The target is a glycoside hydrolase family 65 C-terminal domain-containing protein from Bacillota, possibly a single domain of it. Its binding site combines a short helix, a loop bearing proline and tryptophan, and a β-strand available for backbone pairing.

Target sequence: MYRVGLEDILGFRVEKDKLFINPCIPKDWEGYSIRYTYGNAIYNIEVKNPDKVNKGVRKIIADGVVVKEGHINLVGDGVEHFVAVEM

Starting minibinder, 93 residues: NLSPSEEFFQFMEILLRRKKEDPDLEYKLVIDLRQEGNIFYLKLTKEDTKKVLSYEGSFEVDENDPDYDERVNKERGKVLVEIFKKLIKEELQ

Structure prediction before any mutation:
């Protein structure tokens, strides 16, 4: 039986209106992008790995604001949002 | 057969090997996730300096499923595995 899910692979998990990002990638990978459509809104998520680590999140910036809570609150507001995740 | 996480890491290790062989090679992996009602669409695009490859799939989950979020995640993983298999096949050619 194989392990499943985007959250096990890319660290991307949505519970109701909360987005959790906990990347786990080979340390030499530079990053990846996720475009997530939530209702009529779009969340452009860019994960970057400048310190070449296997996992962990150093900082999340959502629409120019540093996220302090460990998750992003998703809003179906018809707007395109930009999320920067630094490993 | 490989698990979804094993397929993902195999794909990433193949790309890392190619980058060591060609230092000017840049990879960008973009995953598009979209939902219309109870139907979920997933598209994975691998872009490099020479070409763009995209594969996609879809699945449906009952909105009344008592394990809705887990079911969505499981079904998405299945589609992703099939996409990684196609991408790995292309990279090994």
């Amino acid at each position: 039986m194989y392990r499943v899910g985007l959250e096990d692979i890319l660290g991307f998990r949505v519970e109701k209106d909360k987005l959790f990002i906990n990347p786990c990638i080979p340390k030499d990978w530079e990053g990846y992008s996720i475009r997530y459509t939530y209702g009529n809104a779009i969340y452009n998520i860019e994960v970057k790995n400048p310190d070449k680590v296997n996992k962990g999140v150093r900082k999340i910036i959502a629409d120019g604001v540093v996220v302090k809570e460990g998750h992003i609150n998703l809003v179906g507001d018809g707007v395109e949002h930009f999320v920067a995740v630094e490993m | 057969n490989l698990s979804p996480s094993e397929e993902f890491f195999q794909f990433m290790e193949i790309l890392l090997r190619r980058k060591k062989e060609d230092p000017d090679l840049e990879y960008k992996l973009v995953i598009d996730l979209r939902q219309e009602g109870n139907i979920f669409y997933l598209k994975l695009t691998k872009e490099d300096t020479k070409k763009v490859l995209s594969y996609e799939g879809s699945f449906e989950v009952d909105e009344n499923d008592p394990d809705y979020d887990e079911r969505v995640n499981k079904e998405r993983g299945k589609v992703l595995v099939e996409i990684f298999k196609k991408l790995i096949k292309e990279e090994l050619q």

All structures and changes in binding here are computed, not measured.

The binder's first helix lays Phe8, Phe9, Met12, Leu15 and Leu16 across a hydrophobic target surface that includes Ile9, Leu10, Ile25, Pro26 and Trp29. On its first strand, Leu29, Ile31 and Leu33 pair with the backbone of target Ser33, Arg35 and Thr37. This design is the first reference, and each trial edits the reference then in place.

## Trial 1: Leu33His/Lys78Ile

Binder Leu33 packs against target Phe12, Ile34 and Tyr36, while Lys78, on the binder's second helix, has no lasting target contact. In terms of binding, the pair presumably makes the binder inferior to the reference, and it is dropped.

His33 keeps the backbone hydrogen bonds but packs only against target Tyr36. A polar ring probably suits this hydrophobic patch less well than leucine, although the two edits cannot be separated.

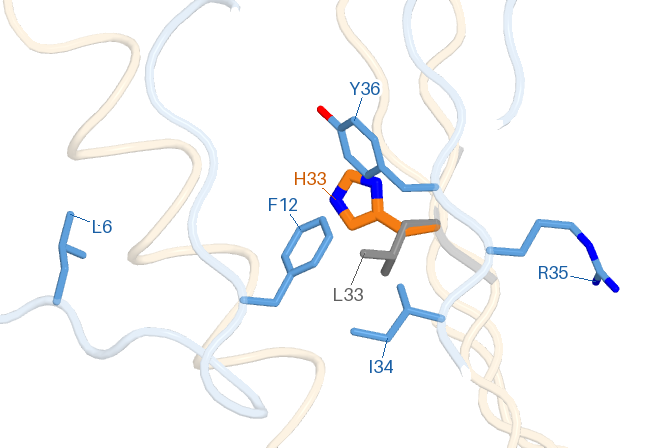
Leu33His near target Phe12, Ile34 and Tyr36, with the old side chain gray, the new one orange and target residues blue. Here and below, any dashes link polar atoms that lie close in one sampled model; the text counts only contacts that most of the models share.

## Trial 2: Asp32Trp/Asn73Arg

On the first strand, binder Asp32 forms a salt bridge with target Arg35; on the second helix, Asn73 touches target Glu7. With both replaced, the binder's predicted grip loosens, so the reference stays.

Trp32 lies against target Arg35 without pairing its charge. Arg73 gains a salt bridge to target Glu7, but the binder shifts and loses hydrophobic contacts elsewhere. Either edit could be responsible.

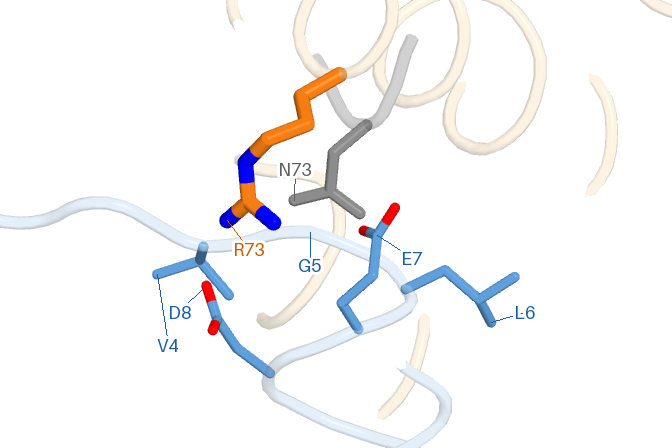
Asn73Arg beside target residues Val4 through Asp8.

## Trial 3: Asp69Leu

Asp69, on the binder's second helix, only grazes target Val14, Glu15 and Lys16. With leucine there, predicted target engagement is comparable to the reference, and the edit is not kept.

Leu69 finds no stable partner, and packing gains elsewhere come with losses. The position appears too peripheral for added hydrophobicity to matter.

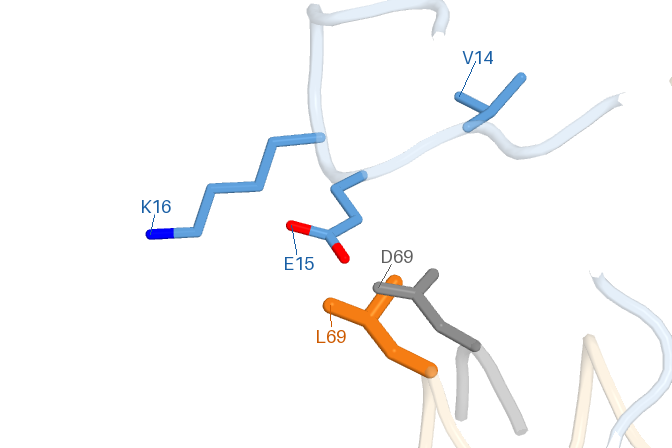
Asp69Leu with target Val14, Glu15 and Lys16.

## Trial 4: Asp69Ile

The same aspartate, at the fringe of target Val14 through Lys16, now becomes β-branched isoleucine. This likely makes the binder neither tighter nor looser, and the reference stands.

Ile69 also makes no persistent contact, supporting the view that this side chain contributes little.

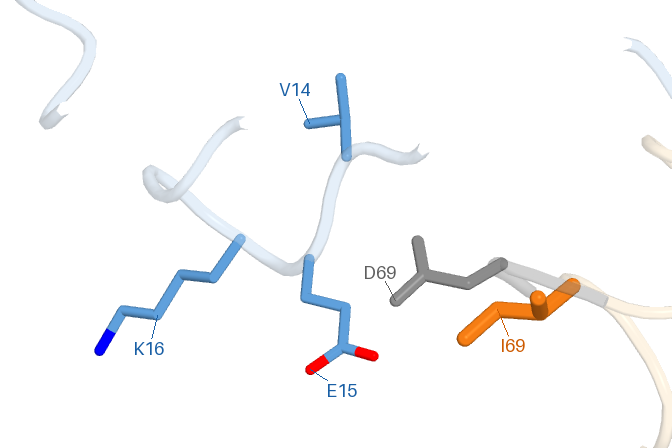
Asp69Ile with target Val14, Glu15 and Lys16.

## Trial 5: Lys78Tyr

Binder Lys78, which has no regular partner on the target, becomes aromatic. The result is probably a gain in affinity, and this design becomes the reference.

Tyr78 packs against target Val4. Along the same helix, binder Asn73 gains hydrogen bonds to the backbone of target Leu6 and Glu7, and binder Leu80 meets target Ile9. The benefit may come from seating the whole helix better as much as from the ring's own contact.

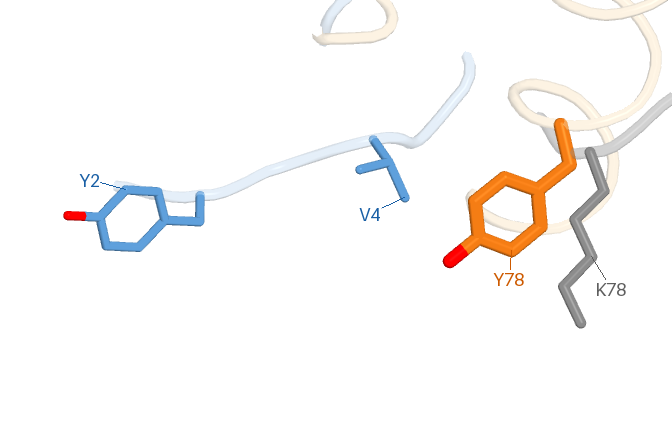
Lys78Tyr with target Tyr2 and Val4.

## Trial 6: Leu80Arg

Leu80, on the binder's second helix, rests against target Ile9 and Leu10. Arginine here presumably leaves binding inferior to the reference, so leucine stays.

Arg80 forms a salt bridge with target Asp8, hydrogen-bonds to the backbone of target Gly5 and touches target Leu6. These gains apparently fail to repay the lost hydrophobic packing, which also includes that of binder Leu15 and Leu16 on target Trp29.

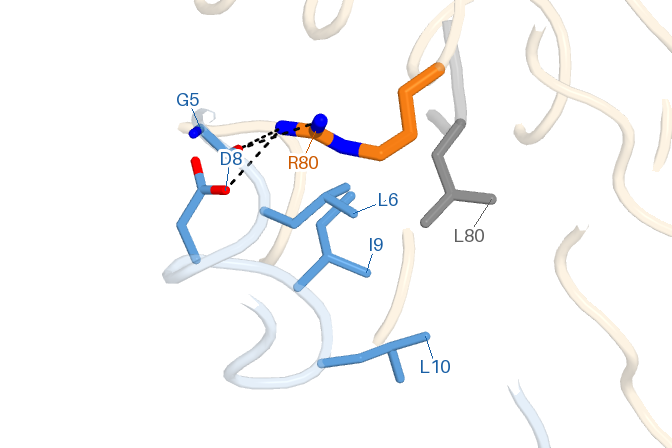
Leu80Arg among target Gly5, Leu6, Asp8, Ile9 and Leu10.

## Trial 7: Phe8Tyr

Phe8, on the binder's first helix, contacts target Ile9, Leu10 and Ile25. The edit adds a hydroxyl to its ring. The modelled grip is thereby loosened, and the edit is discarded.

Tyr8 trades target Ile25 for Trp29, and binder Asn73 loses its backbone pairing with target Leu6. The hydroxyl gains no hydrogen bond to the target, so the cost may lie in placing an unpartnered polar group among hydrophobic residues.

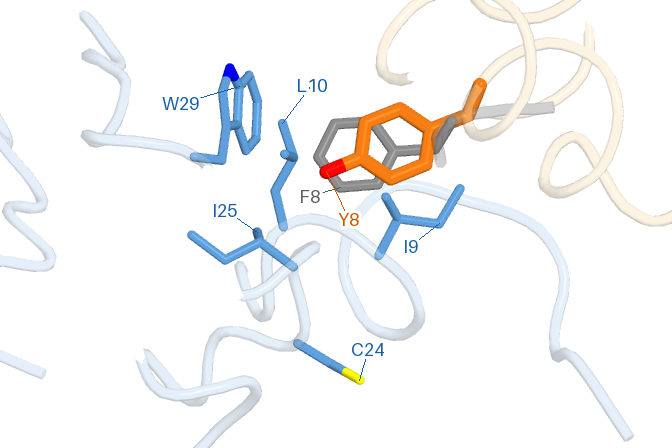
Phe8Tyr with target Ile9, Leu10, Ile25 and Trp29.

## Trial 8: Leu16Phe/Leu33Pro

Binder Leu16 touches target Asp28 and Trp29. Binder Leu33 pairs with the target strand and packs against target Leu6, Phe12, Ile34 and Tyr36. Predicted engagement after the two edits is greatly reduced, and neither is kept.

The variant cannot be placed reliably on the target, so its contacts are unknown. Proline is the natural suspect, since it lacks the amide hydrogen used in strand pairing, but the bulkier Phe16 may contribute.

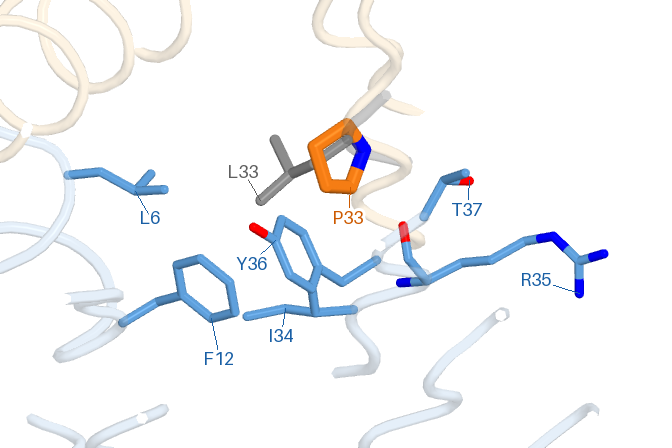
Leu33Pro overlaid on the earlier design's pose, with target Leu6, Phe12 and Ile34 through Thr37.

## Trial 9: Asp32Arg

This edit reverses the charge of binder Asp32, which lies against target Arg35. It likely makes a looser binder, and aspartate is retained.

Arg32 still touches target Arg35, bringing two positive charges together. Repulsion is the simplest explanation.

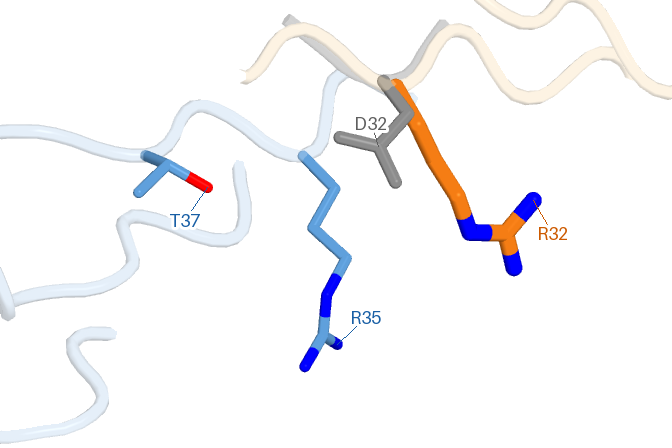
Asp32Arg beside target Arg35 and Thr37.

## Trial 10: Lys28Leu

Lys28 sits on the binder's first strand without consistently touching the target. Leucine here probably brings a large loss in affinity and is rejected.

Leu28 makes no lasting contact either, yet binder Asn73 loses contacts with target Gly5, Leu6 and Glu7. The effect may be indirect; the local contacts do not explain it.

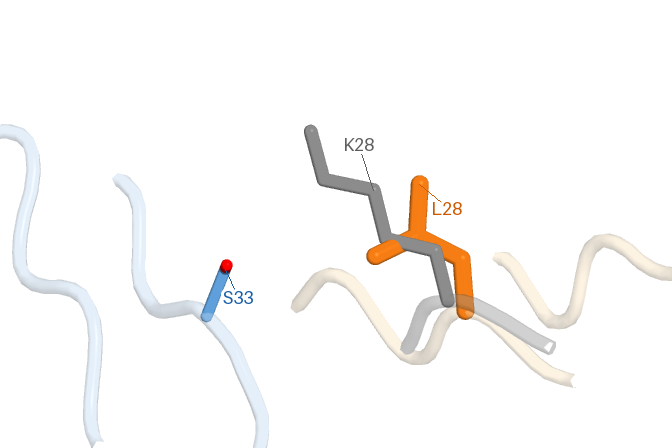
Lys28Leu with target Ser33.

## Trial 11: Phe9Leu/Asn73Thr

Binder Phe9 covers target Cys24, Ile25 and Pro26, while binder Asn73 touches target Gly5 and hydrogen-bonds to the backbone of Leu6 and Glu7. The double edit presumably makes binding inferior to the reference and is set aside.

The binder shifts, Leu9 contacts target Ile9 instead of the loop, and Thr73 disengages. Both the lost aromatic packing and the lost hydrogen bonds could matter.

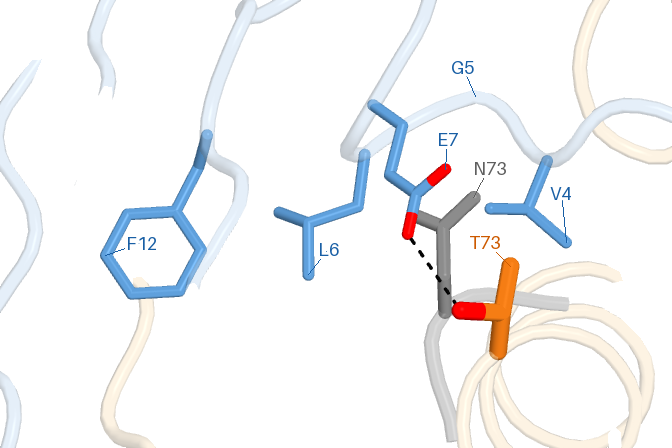
Asn73Thr with target Val4 through Glu7 and Phe12.

## Trial 12: Glu13Ala

Glu13, on the binder's first helix, just brushes target Pro26. Trimming it to alanine leaves the predicted grip about as it was, and the reference is unchanged.

Ala13 has no regular target contact, though binder Ser3 now meets target Tyr2. The glutamate seems to add little.

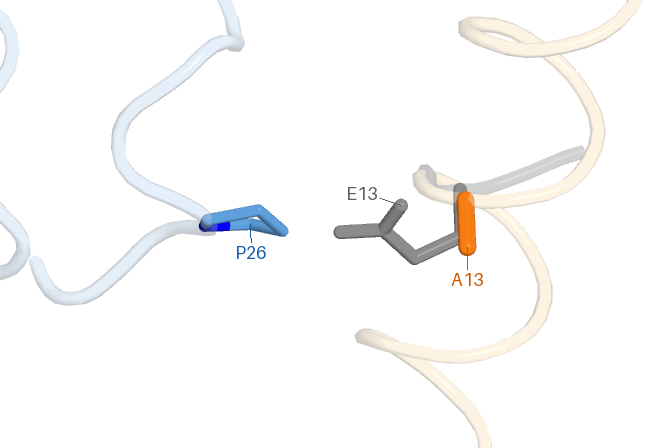
Glu13Ala beside target Pro26.

## Trial 13: Arg76Glu

Arg76, on the binder's second helix, leans on target Leu6. With its charge reversed, computed engagement is reduced, so arginine remains.

Glu76 touches target Gly5 and Leu6 and hydrogen-bonds to their backbone, but the binder moves and its Asn73 loses contacts with those same residues. The glutamate may displace a better arrangement.

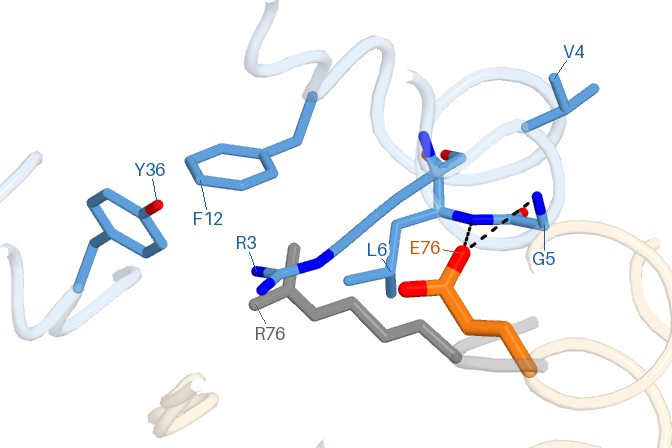
Arg76Glu with target Arg3 through Leu6, Phe12 and Tyr36.

## Trial 14: Met12Leu/Glu70Lys

Met12, on the binder's first helix, packs against target Pro26 and Trp29; Glu70, on its second, has no stable target contact. Together the edits likely make a tighter binder, and both enter the reference.

Leu12 keeps the same partners, Lys70 finds none, and binder Tyr78 loses contact with target Val4. Less flexible leucine might be easier to hold in place, or the charge change might help, but the contacts neither explain the gain nor assign it.

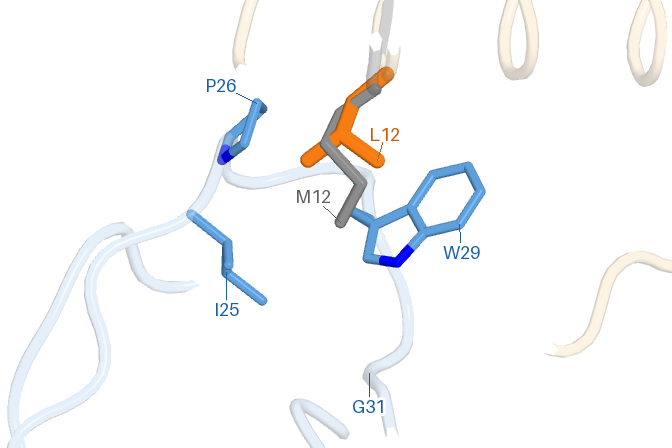
Met12Leu with target Ile25, Pro26 and Trp29.

## Trial 15: Phe8Trp

Binder Phe8, still against target Ile9, Leu10 and Ile25, gives way to a larger ring system. This is probably a gain in affinity, and the edit is carried forward.

Trp8 keeps those partners, reaches target Tyr32 and shows hydrogen bonding to the backbone of target Ile9 and Cys24. Binder Lys74 also meets target Val4. The indole probably fills the space better and, unlike tyrosine's hydroxyl, places its polar group where the target can satisfy it.

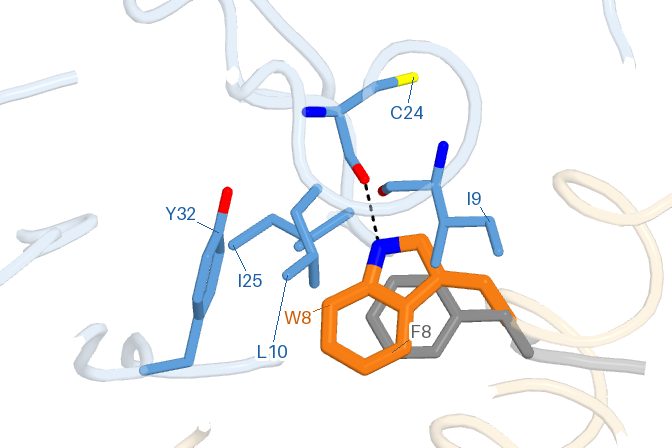
Phe8Trp among target Ile9, Leu10, Cys24, Ile25 and Tyr32.

## Trial 16: Leu33Ala/Leu42Phe

Binder Leu33 nestles among target Leu6, Phe12, Ile34 and Tyr36, while Leu42, on the binder's second strand, skims target Leu6. The pair presumably makes binding far inferior to the reference and is dropped.

Ala33 preserves the strand pairing but packs only against target Tyr36, and Phe42 makes no lasting contact. Binder Asn73 also loses contacts with target Gly5 and Leu6. An underfilled hydrophobic patch is a plausible cause, though Phe42 may share the blame.

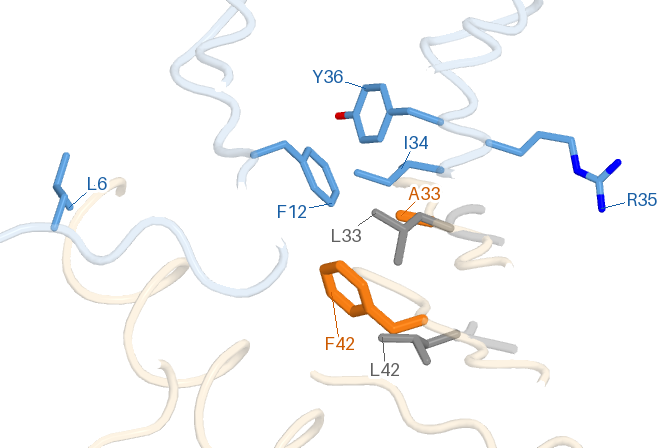
Leu33Ala/Leu42Phe with target Leu6, Phe12, Ile34 and Tyr36.

## The final design and what the target wants

The best design comes from trial 15. It carries Phe8Trp/Met12Leu/Glu70Lys/Lys78Tyr and is predicted to bind far better than the start, with a confidently modelled interface.

Final sequence: NLSPSEEWFQFLEILLRRKKEDPDLEYKLVIDLRQEGNIFYLKLTKEDTKKVLSYEGSFEVDENDPDYDKRVNKERGYVLVEIFKKLIKEELQ

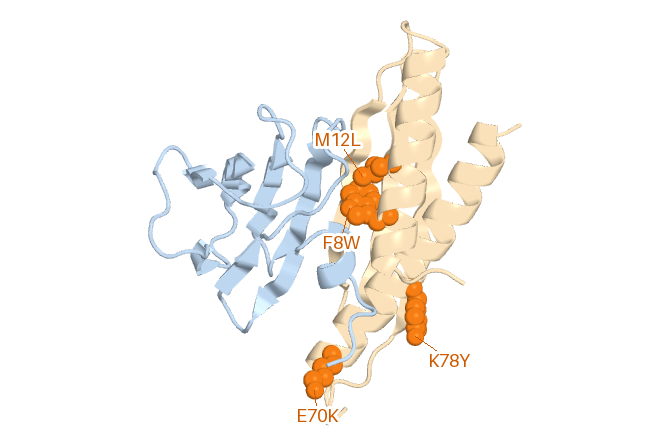
The final complex, with the target pale blue, the binder pale orange and side chains that differ from the start as orange spheres.

The predictions favor a hydrophobic face on the binder's first helix: tryptophan at position 8 for packing and hydrogen bonding, with Phe9 and leucines at 12, 15 and 16 covering the target loop around Pro26 and Trp29. They also favor strand pairing through binder positions 29, 31 and 33, with aspartate at 32 beside target Arg35. Leucine appears best suited to position 33, although every replacement there comes with a second edit.

On the binder's second helix, they favor Asn73 bonded to the target backbone, Arg76 against target Leu6, tyrosine at 78, and leucine at 80 against target Ile9 and Leu10. Binder positions 13 and 69 appear tolerant.

The predictions argue against tyrosine at binder position 8, leucine at 28, arginine at 32 or 80, glutamate at 76 and probably proline in the pairing strand. They do not favor a new salt bridge or hydrogen bond bought at the expense of existing packing or the Asn73 contacts.